Researcher: The target is competence protein J (ComJ): MNNKNIQTVDLLITHSQILLRSRDYDEKLSQWGKGNVSQGAVIHKDYVIFDPLPEDAFGANVNIKIENTFNLDENAQRCIVVPFFITDKNKLQVASATEKFDININVTNKTYSLYYEICEGDEIYYNFTLVPEKDTVTAKFLLDDPWGGKKDNPLKEGVF

The starting design is a 65-residue minibinder: SFSFKEIMERNIAELHAFEQANPEKYREPLEEALALFEEFEKTEDEKVQKALIDQVKLVQKMNPP

Predicted starting complex, target first:
Amino acid sequence: MNNKNIQTVDLLITHSQILLRSRDYDEKLSQWGKGNVSQGAVIHKDYVIFDPLPEDAFGANVNIKIENTFNLDENAQRCIVVPFFITDKNKLQVASATEKFDININVTNKTYSLYYEICEGDEIYYNFTLVPEKDTVTAKFLLDDPWGGKKDNPLKEGVF
Amino acid sequence: SFSFKEIMERNIAELHAFEQANPEKYREPLEEALALFEEFEKTEDEKVQKALIDQVKLVQKMNPP
Repeated sequence: MNNKNIQTVDLLITHSQILLRSRDYDEKLSQWGKGNVSQGAVIHKDYVIFDPLPEDAFGANVNIKIENTFNLDENAQRCIVVPFFITDKNKLQVASATEKFDININVTNKTYSLYYEICEGDEIYYNFTLVPEKDTVTAKFLLDDPWGGKKDNPLKEGVF
Repeated sequence: SFSFKEIMERNIAELHAFEQANPEKYREPLEEALALFEEFEKTEDEKVQKALIDQVKLVQKMNPP
């Protein structure tokens, strides 16, 4: 079926949001509370939205990949892990407020650990890495970062 | 590369467009951002700067994909 494990898109970043979802757009799942703005994420089972953070990242490469094990990008500044469920693999999409891309990679599992990375190489880029889930993860930061993230600090799921 | 002021002016111009399309939803949050921008321009205070960034992001995120 699909025989690739990575897809890269050039995403126009609008309304200060990058979204990964495995289902159709849902306005109720797309809401941000003040707590979500503070933590930089809205986390639902199959529908996650991250703050892209760097204020001058108007367009960026976003890498969406499947790996058997997670390897931190050498350029990662922020890293967050969340549980992520594949509700419909044919509706796996990465989006901003103004555009979306269908992601056609070799999804073979229903449950993944999703690793979100904000990376600074020559330019800002983003990674979304899906790792087959062996044990349930809880949402947490994996790095101390310049935006207030601290390694092992939890993130709250849902809107708050 | 753009300065912080140029980035905020661009972002606020976008929020004015949101308000024009839906004044009931965006008028008050935008007015709060404008008040913070004015205060930052006068003081250059780092706490005001952070509050401004956070308020602009809040309003941007009120307009979902």

Where do they meet?

Modeller: Every structure and binding outcome here is computed, with nothing measured. The binder's third helix and tail lie against target His15, Ser16, Tyr25, Ser30, Trp32 and Lys34, and binder Lys57 and Lys61 form salt bridges with target Asp51. The first helix touches target His15, Glu55 and Phe58. Each round alters the template, meaning the best design so far, and changes are carried forward only if predicted binding improves.

Researcher: What do F2Y, near the N-terminus, and R10H, in the first helix, do?

Modeller: Together they are predicted to be neutral, so the template stays. Either aromatic ring at binder position 2 only grazes target Phe58. Histidine at position 10 makes less contact with Phe58 than arginine does, at no evident cost.

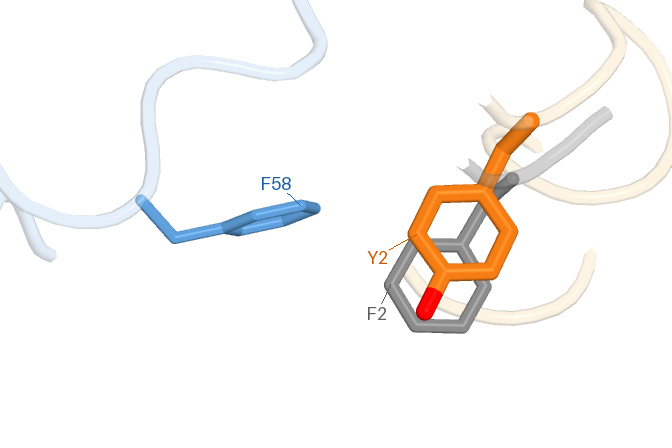
F2Y beside target Phe58, with the old side chain gray, the new one orange and the target blue. In every panel, a dashed line is a polar contact in that particular model; a bond that most other predictions lack is treated as absent in the text.

Researcher: And Q60T in the third helix, with P64F in the tail?

Modeller: Predicted binding is essentially unchanged, and neither is kept. Binder Thr60 gains a backbone hydrogen bond to target His15 but loses packing on Ser16. Binder Phe64 finds no stable partner, whereas proline rests on target Ser30. Gains elsewhere, including a salt bridge from binder Glu32 to target Lys34, may offset the losses.

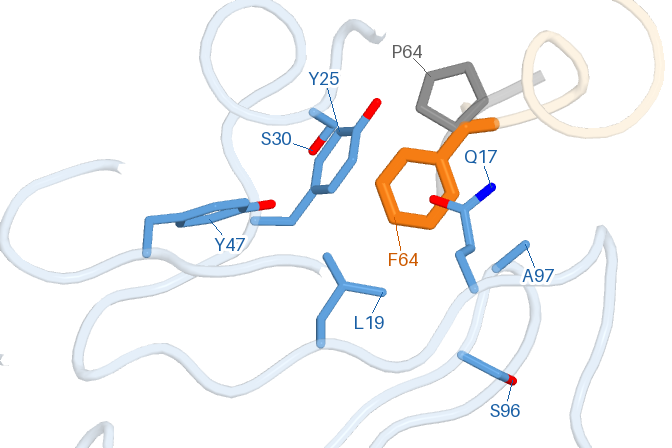
P64F with target residues including Tyr25, Ser30 and Ala97.

Researcher: What about E14A in the first helix and D54K in the third?

Modeller: The pair is predicted to be deleterious. In the template, binder Glu14 brushes target His15, and binder Asp54 brushes target Val37. The variant cannot be placed reliably, and such light contacts do not explain why.

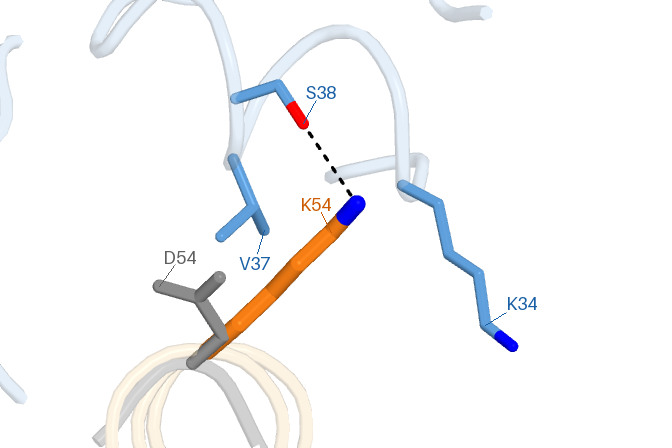
D54K with target Lys34, Val37 and Ser38.

Researcher: How do K61E and N63Y fare?

Modeller: Predicted binding is greatly reduced, with no dependable bound arrangement. Binder Lys61, in the third helix, hydrogen-bonds to target Ser16, lies against Trp32 and pairs with Asp51, which glutamate would probably repel. Replacing binder Asn63, which contacts target His15, may also contribute.

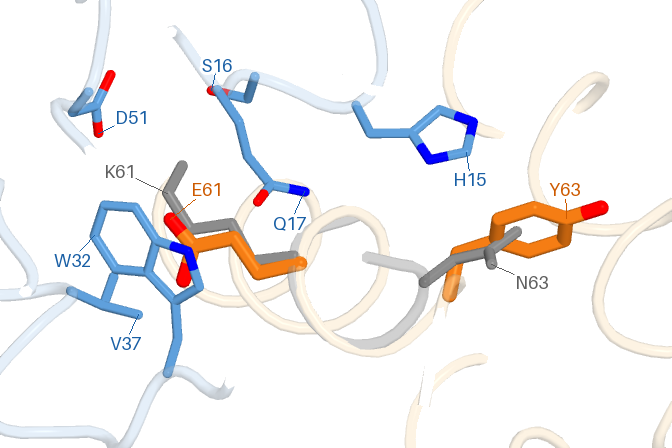
K61E and N63Y laid onto the earlier design's pose, with target His15, Ser16, Trp32 and Asp51.

Researcher: What does N63Q do alone?

Modeller: It is predicted to be beneficial and enters the template. This tail residue leaves target His15 and hydrogen-bonds to target Gln17 and the Ser30 backbone, perhaps helped by glutamine's extra reach. The binder also shifts: its Glu32 pairs with target Lys34, and its Asp54 and Lys57 settle against target Val37, while its Pro65 loses a hydrogen bond to target Tyr25. The gain may therefore extend beyond the changed residue.

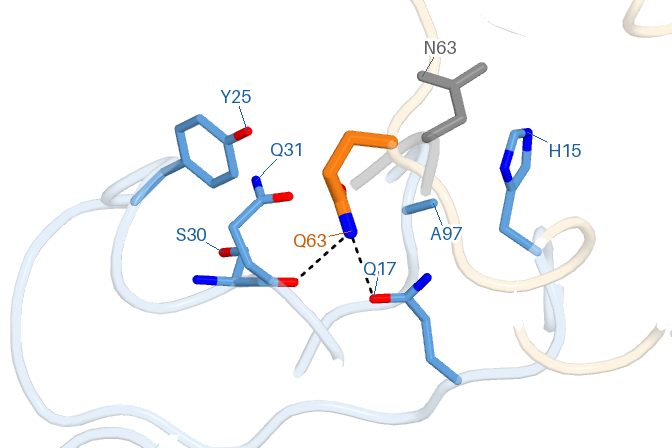
N63Q with target His15, Gln17 and Ser30.

Researcher: What happens with R10L and K61Q?

Modeller: They are predicted to be strongly deleterious, and the binder's placement becomes uncertain. Binder Arg10 only skims target Asp56, so suspicion falls on position 61, though this round cannot separate them. Glutamine can hydrogen-bond but has no charge to pair with target Asp51.

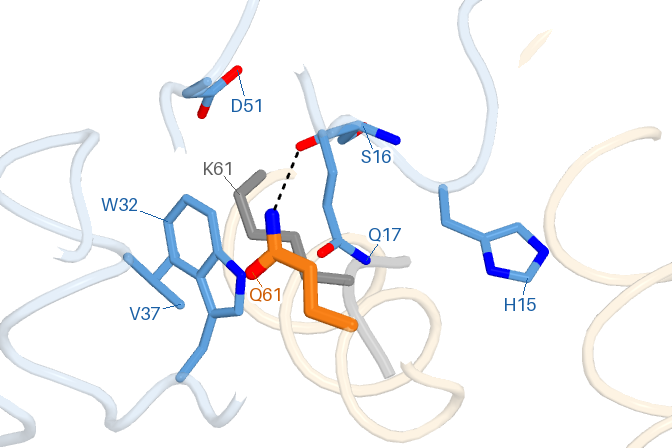
K61Q with target Ser16, Gln17, Trp32 and Asp51.

Researcher: And K25R, in the second helix, with Q63T?

Modeller: Predicted binding is about the same, so the template holds. Binder position 25 has no lasting target contact either way. Binder Thr63 trades the hydrogen bonds to target Gln17 and Ser30 for packing against His15, suggesting those bonds are replaceable.

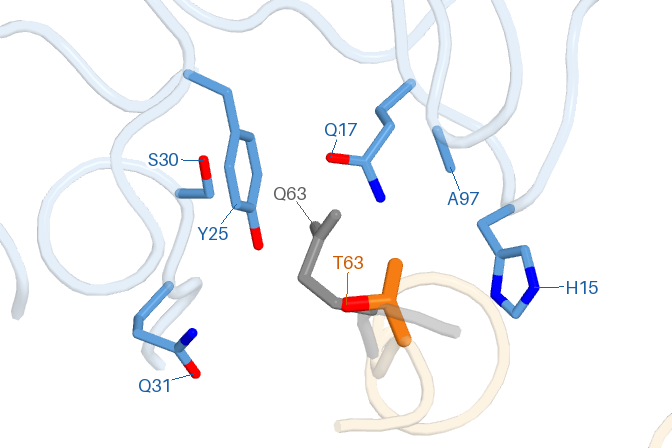
Q63T with target His15, Gln17 and Ser30.

Researcher: What comes of D54Y with K61R?

Modeller: Predicted binding is reduced. Binder Tyr54 stays against target Val37 and adds a hydrogen bond to the Lys34 backbone. Binder Arg61 keeps the salt bridge to target Asp51 but loses the hydrogen bonds to Gln17 and the Ser16 side chain. The pose shifts, and binder Leu58 parts from target Trp32. Arginine's broader tip may fit less well, although tyrosine could share the blame.

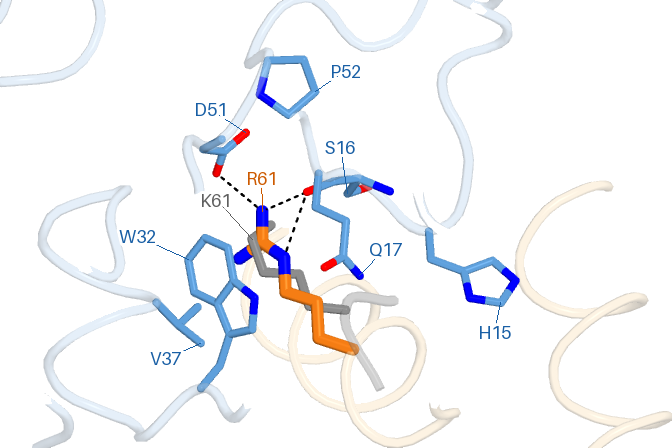
K61R with target Ser16, Gln17, Trp32 and Asp51.

Researcher: What about Q55N, in the third helix?

Modeller: It is predicted to be highly deleterious, leaving no trustworthy pose. Binder Gln55 has only a glancing contact with target Lys34, so the contacts do not account for this. Asparagine's lower helix propensity is one possible cause.

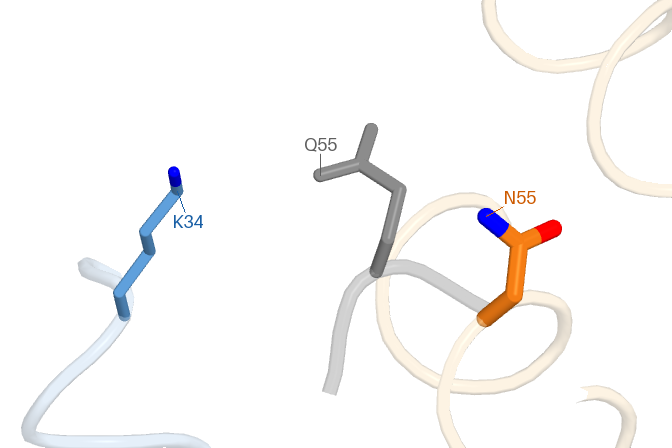
Q55N beside target Lys34.

Researcher: How does the round with R10K and L58P go?

Modeller: Predicted binding is sharply reduced, and no convincing complex emerges. Binder Leu58 sits against target Trp32, Lys34 and Val37. Proline lacks the backbone NH that a helix uses for hydrogen bonding and could distort the third helix. That seems a likelier cause than the conservative change at position 10, but neither is isolated.

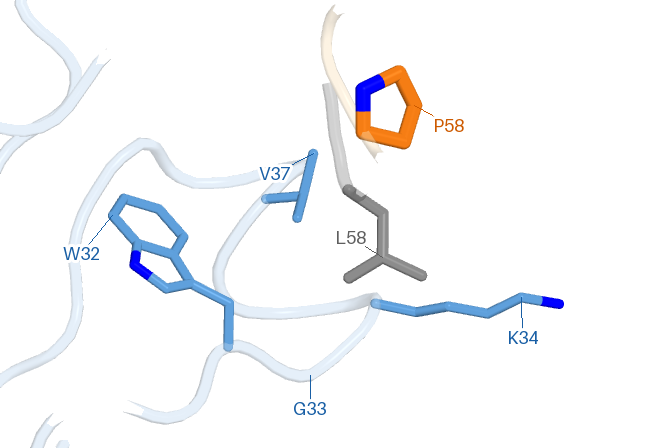
L58P with target Trp32, Gly33, Lys34 and Val37.

Researcher: And L58W by itself?

Modeller: It is predicted to be strongly deleterious. Binder Trp58 touches target Trp32, Gly33 and Lys34 but loses Val37. The binder moves, gaining some contacts while its Glu32 loses the salt bridge to target Lys34 and its Lys61 stops packing against target Ser16. The indole is probably too bulky to sit where leucine does.

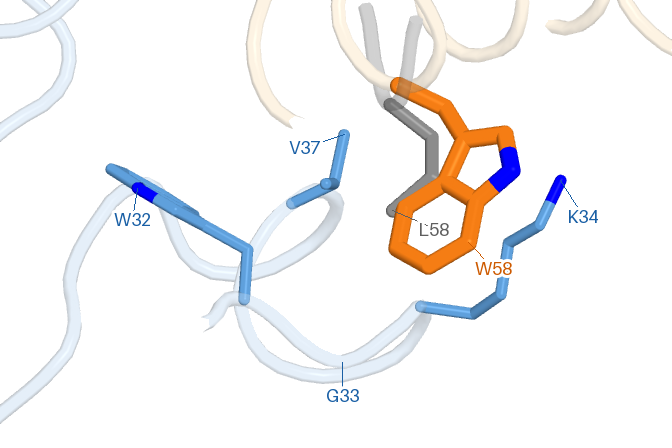
L58W with target Trp32, Gly33, Lys34 and Val37.

Researcher: What does K61Y do?

Modeller: Predicted binding is greatly reduced, and the pose is unresolved. Here the loss belongs to binder position 61 alone. Lysine lays a flexible hydrocarbon stem against target Trp32 and offers a charged tip to Ser16 and Asp51. A rigid, neutral ring presumably cannot do both.

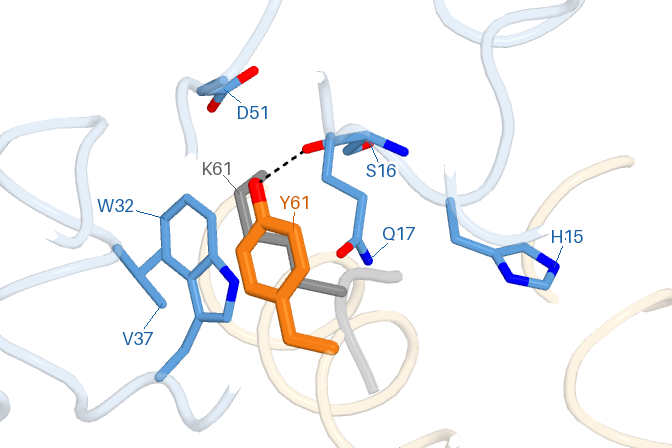
K61Y with target Ser16, Trp32 and Asp51.

Researcher: What about E44K, in a binder loop, with D54V?

Modeller: Predicted binding is improved, and both join the template. Binder Val54 packs against target Lys34 as well as Val37, and binder Lys61 now reaches Val37 too. Valine plausibly suits this nonpolar contact better than aspartate, which is costly to strip of water. Binder position 44 makes no persistent contact before or after, but its charge reversal could act at a distance, so the credit goes to the pair.

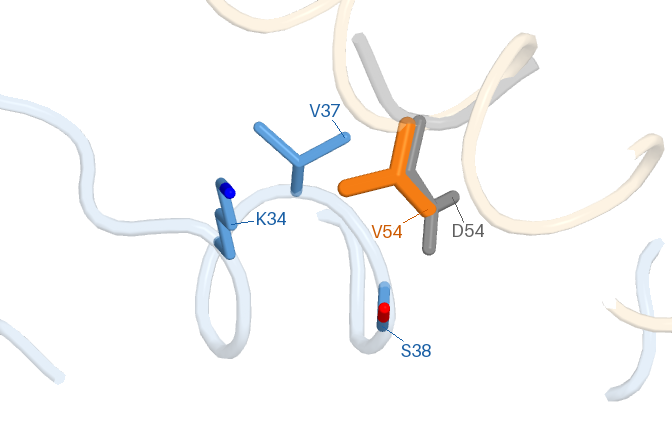
D54V with target Lys34, Val37 and Ser38.

Researcher: And A17E, in the first helix?

Modeller: It is predicted to be neutral and is not carried forward. Neither alanine nor glutamate engages the target steadily, which probably explains why the added charge matters little.

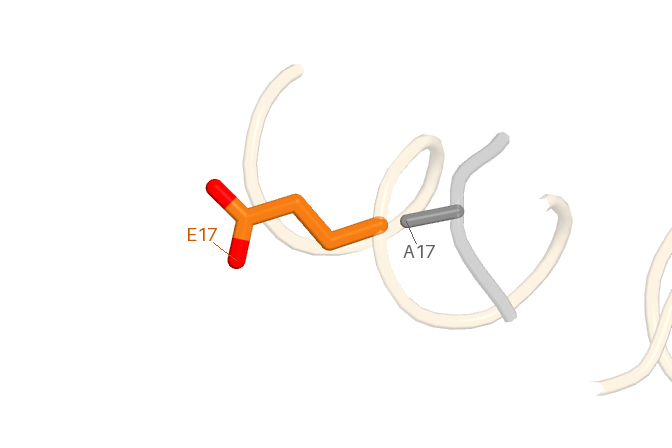
A17E, with no target residue near enough to be drawn.

Researcher: What does K61W do?

Modeller: It is predicted to be highly deleterious, and the binder finds no settled position. In the template, binder Lys61 lies against target Ser16, Trp32 and Val37 while pairing with Asp51. Tryptophan cannot form that salt bridge and probably crowds these neighbors. Taken with the other replacements here, this suggests that the site needs both a positive charge and a slender side chain.

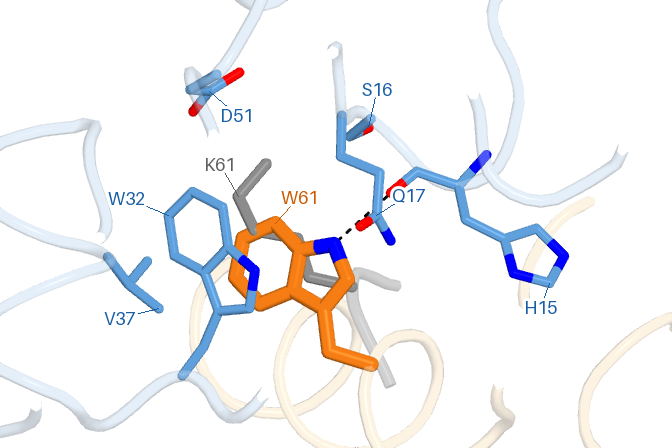
K61W with target Ser16, Trp32, Val37 and Asp51.

Researcher: What happens with Q63N?

Modeller: This reversal is predicted to be beneficial and enters the template. Binder Asn63 keeps the hydrogen bond to target Gln17 while giving up Ser30, and the contacts offer no clear reason for a gain. In the starting design, asparagine here meets target His15 instead, so the preferred length may depend on the pose and the surrounding sequence.

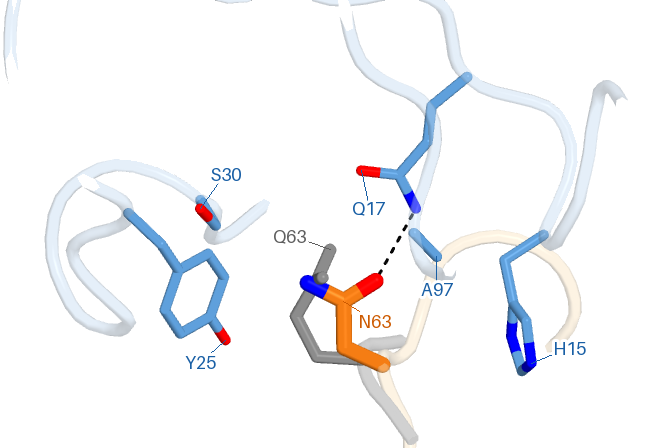
Q63N with target His15, Gln17 and Ser30.

Researcher: How does Q60F fare?

Modeller: Predicted binding is severely reduced, with no reliable placement of the binder. Binder Gln60 hydrogen-bonds to target His15 through its backbone, which phenylalanine could also do in principle. Since threonine is tolerated in an earlier pair, the large ring may crowd this target loop.

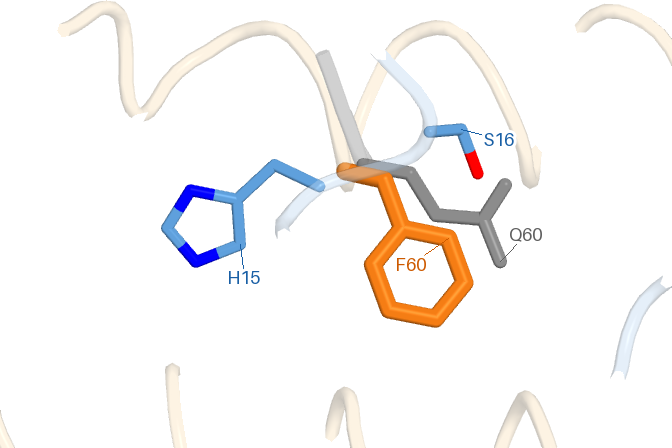
Q60F with target His15 and Ser16.

Researcher: Which design is best overall?

Modeller: The template after Q63N: SFSFKEIMERNIAELHAFEQANPEKYREPLEEALALFEEFEKTKDEKVQKALIVQVKLVQKMNPP

It differs from the start only by E44K and D54V, yet its predicted binding is greatly improved and its interface is modelled with confidence.

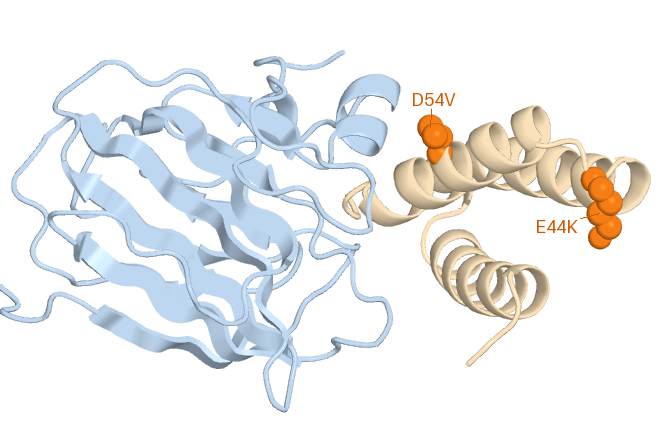
The final complex, with the target pale blue, the binder pale orange and the side chains changed by E44K and D54V as orange spheres.

Researcher: What does this target want from a binder?

Modeller: The predictions favor lysine at binder position 61, joining target Ser16, Trp32 and Asp51, with binder Lys57 also pairing with Asp51. They favor moderately sized aliphatic side chains against target Lys34 and Val37: binder Leu58, and Val54 as introduced with Lys44. The binder backbone at positions 60 and 62 hydrogen-bonds to target His15, and an amide at binder position 63 suits target Gln17. The predictions also favor keeping binder Gln55. They disfavor every variant that replaces binder Lys61, as well as tryptophan and probably proline at 58, and phenylalanine at 60.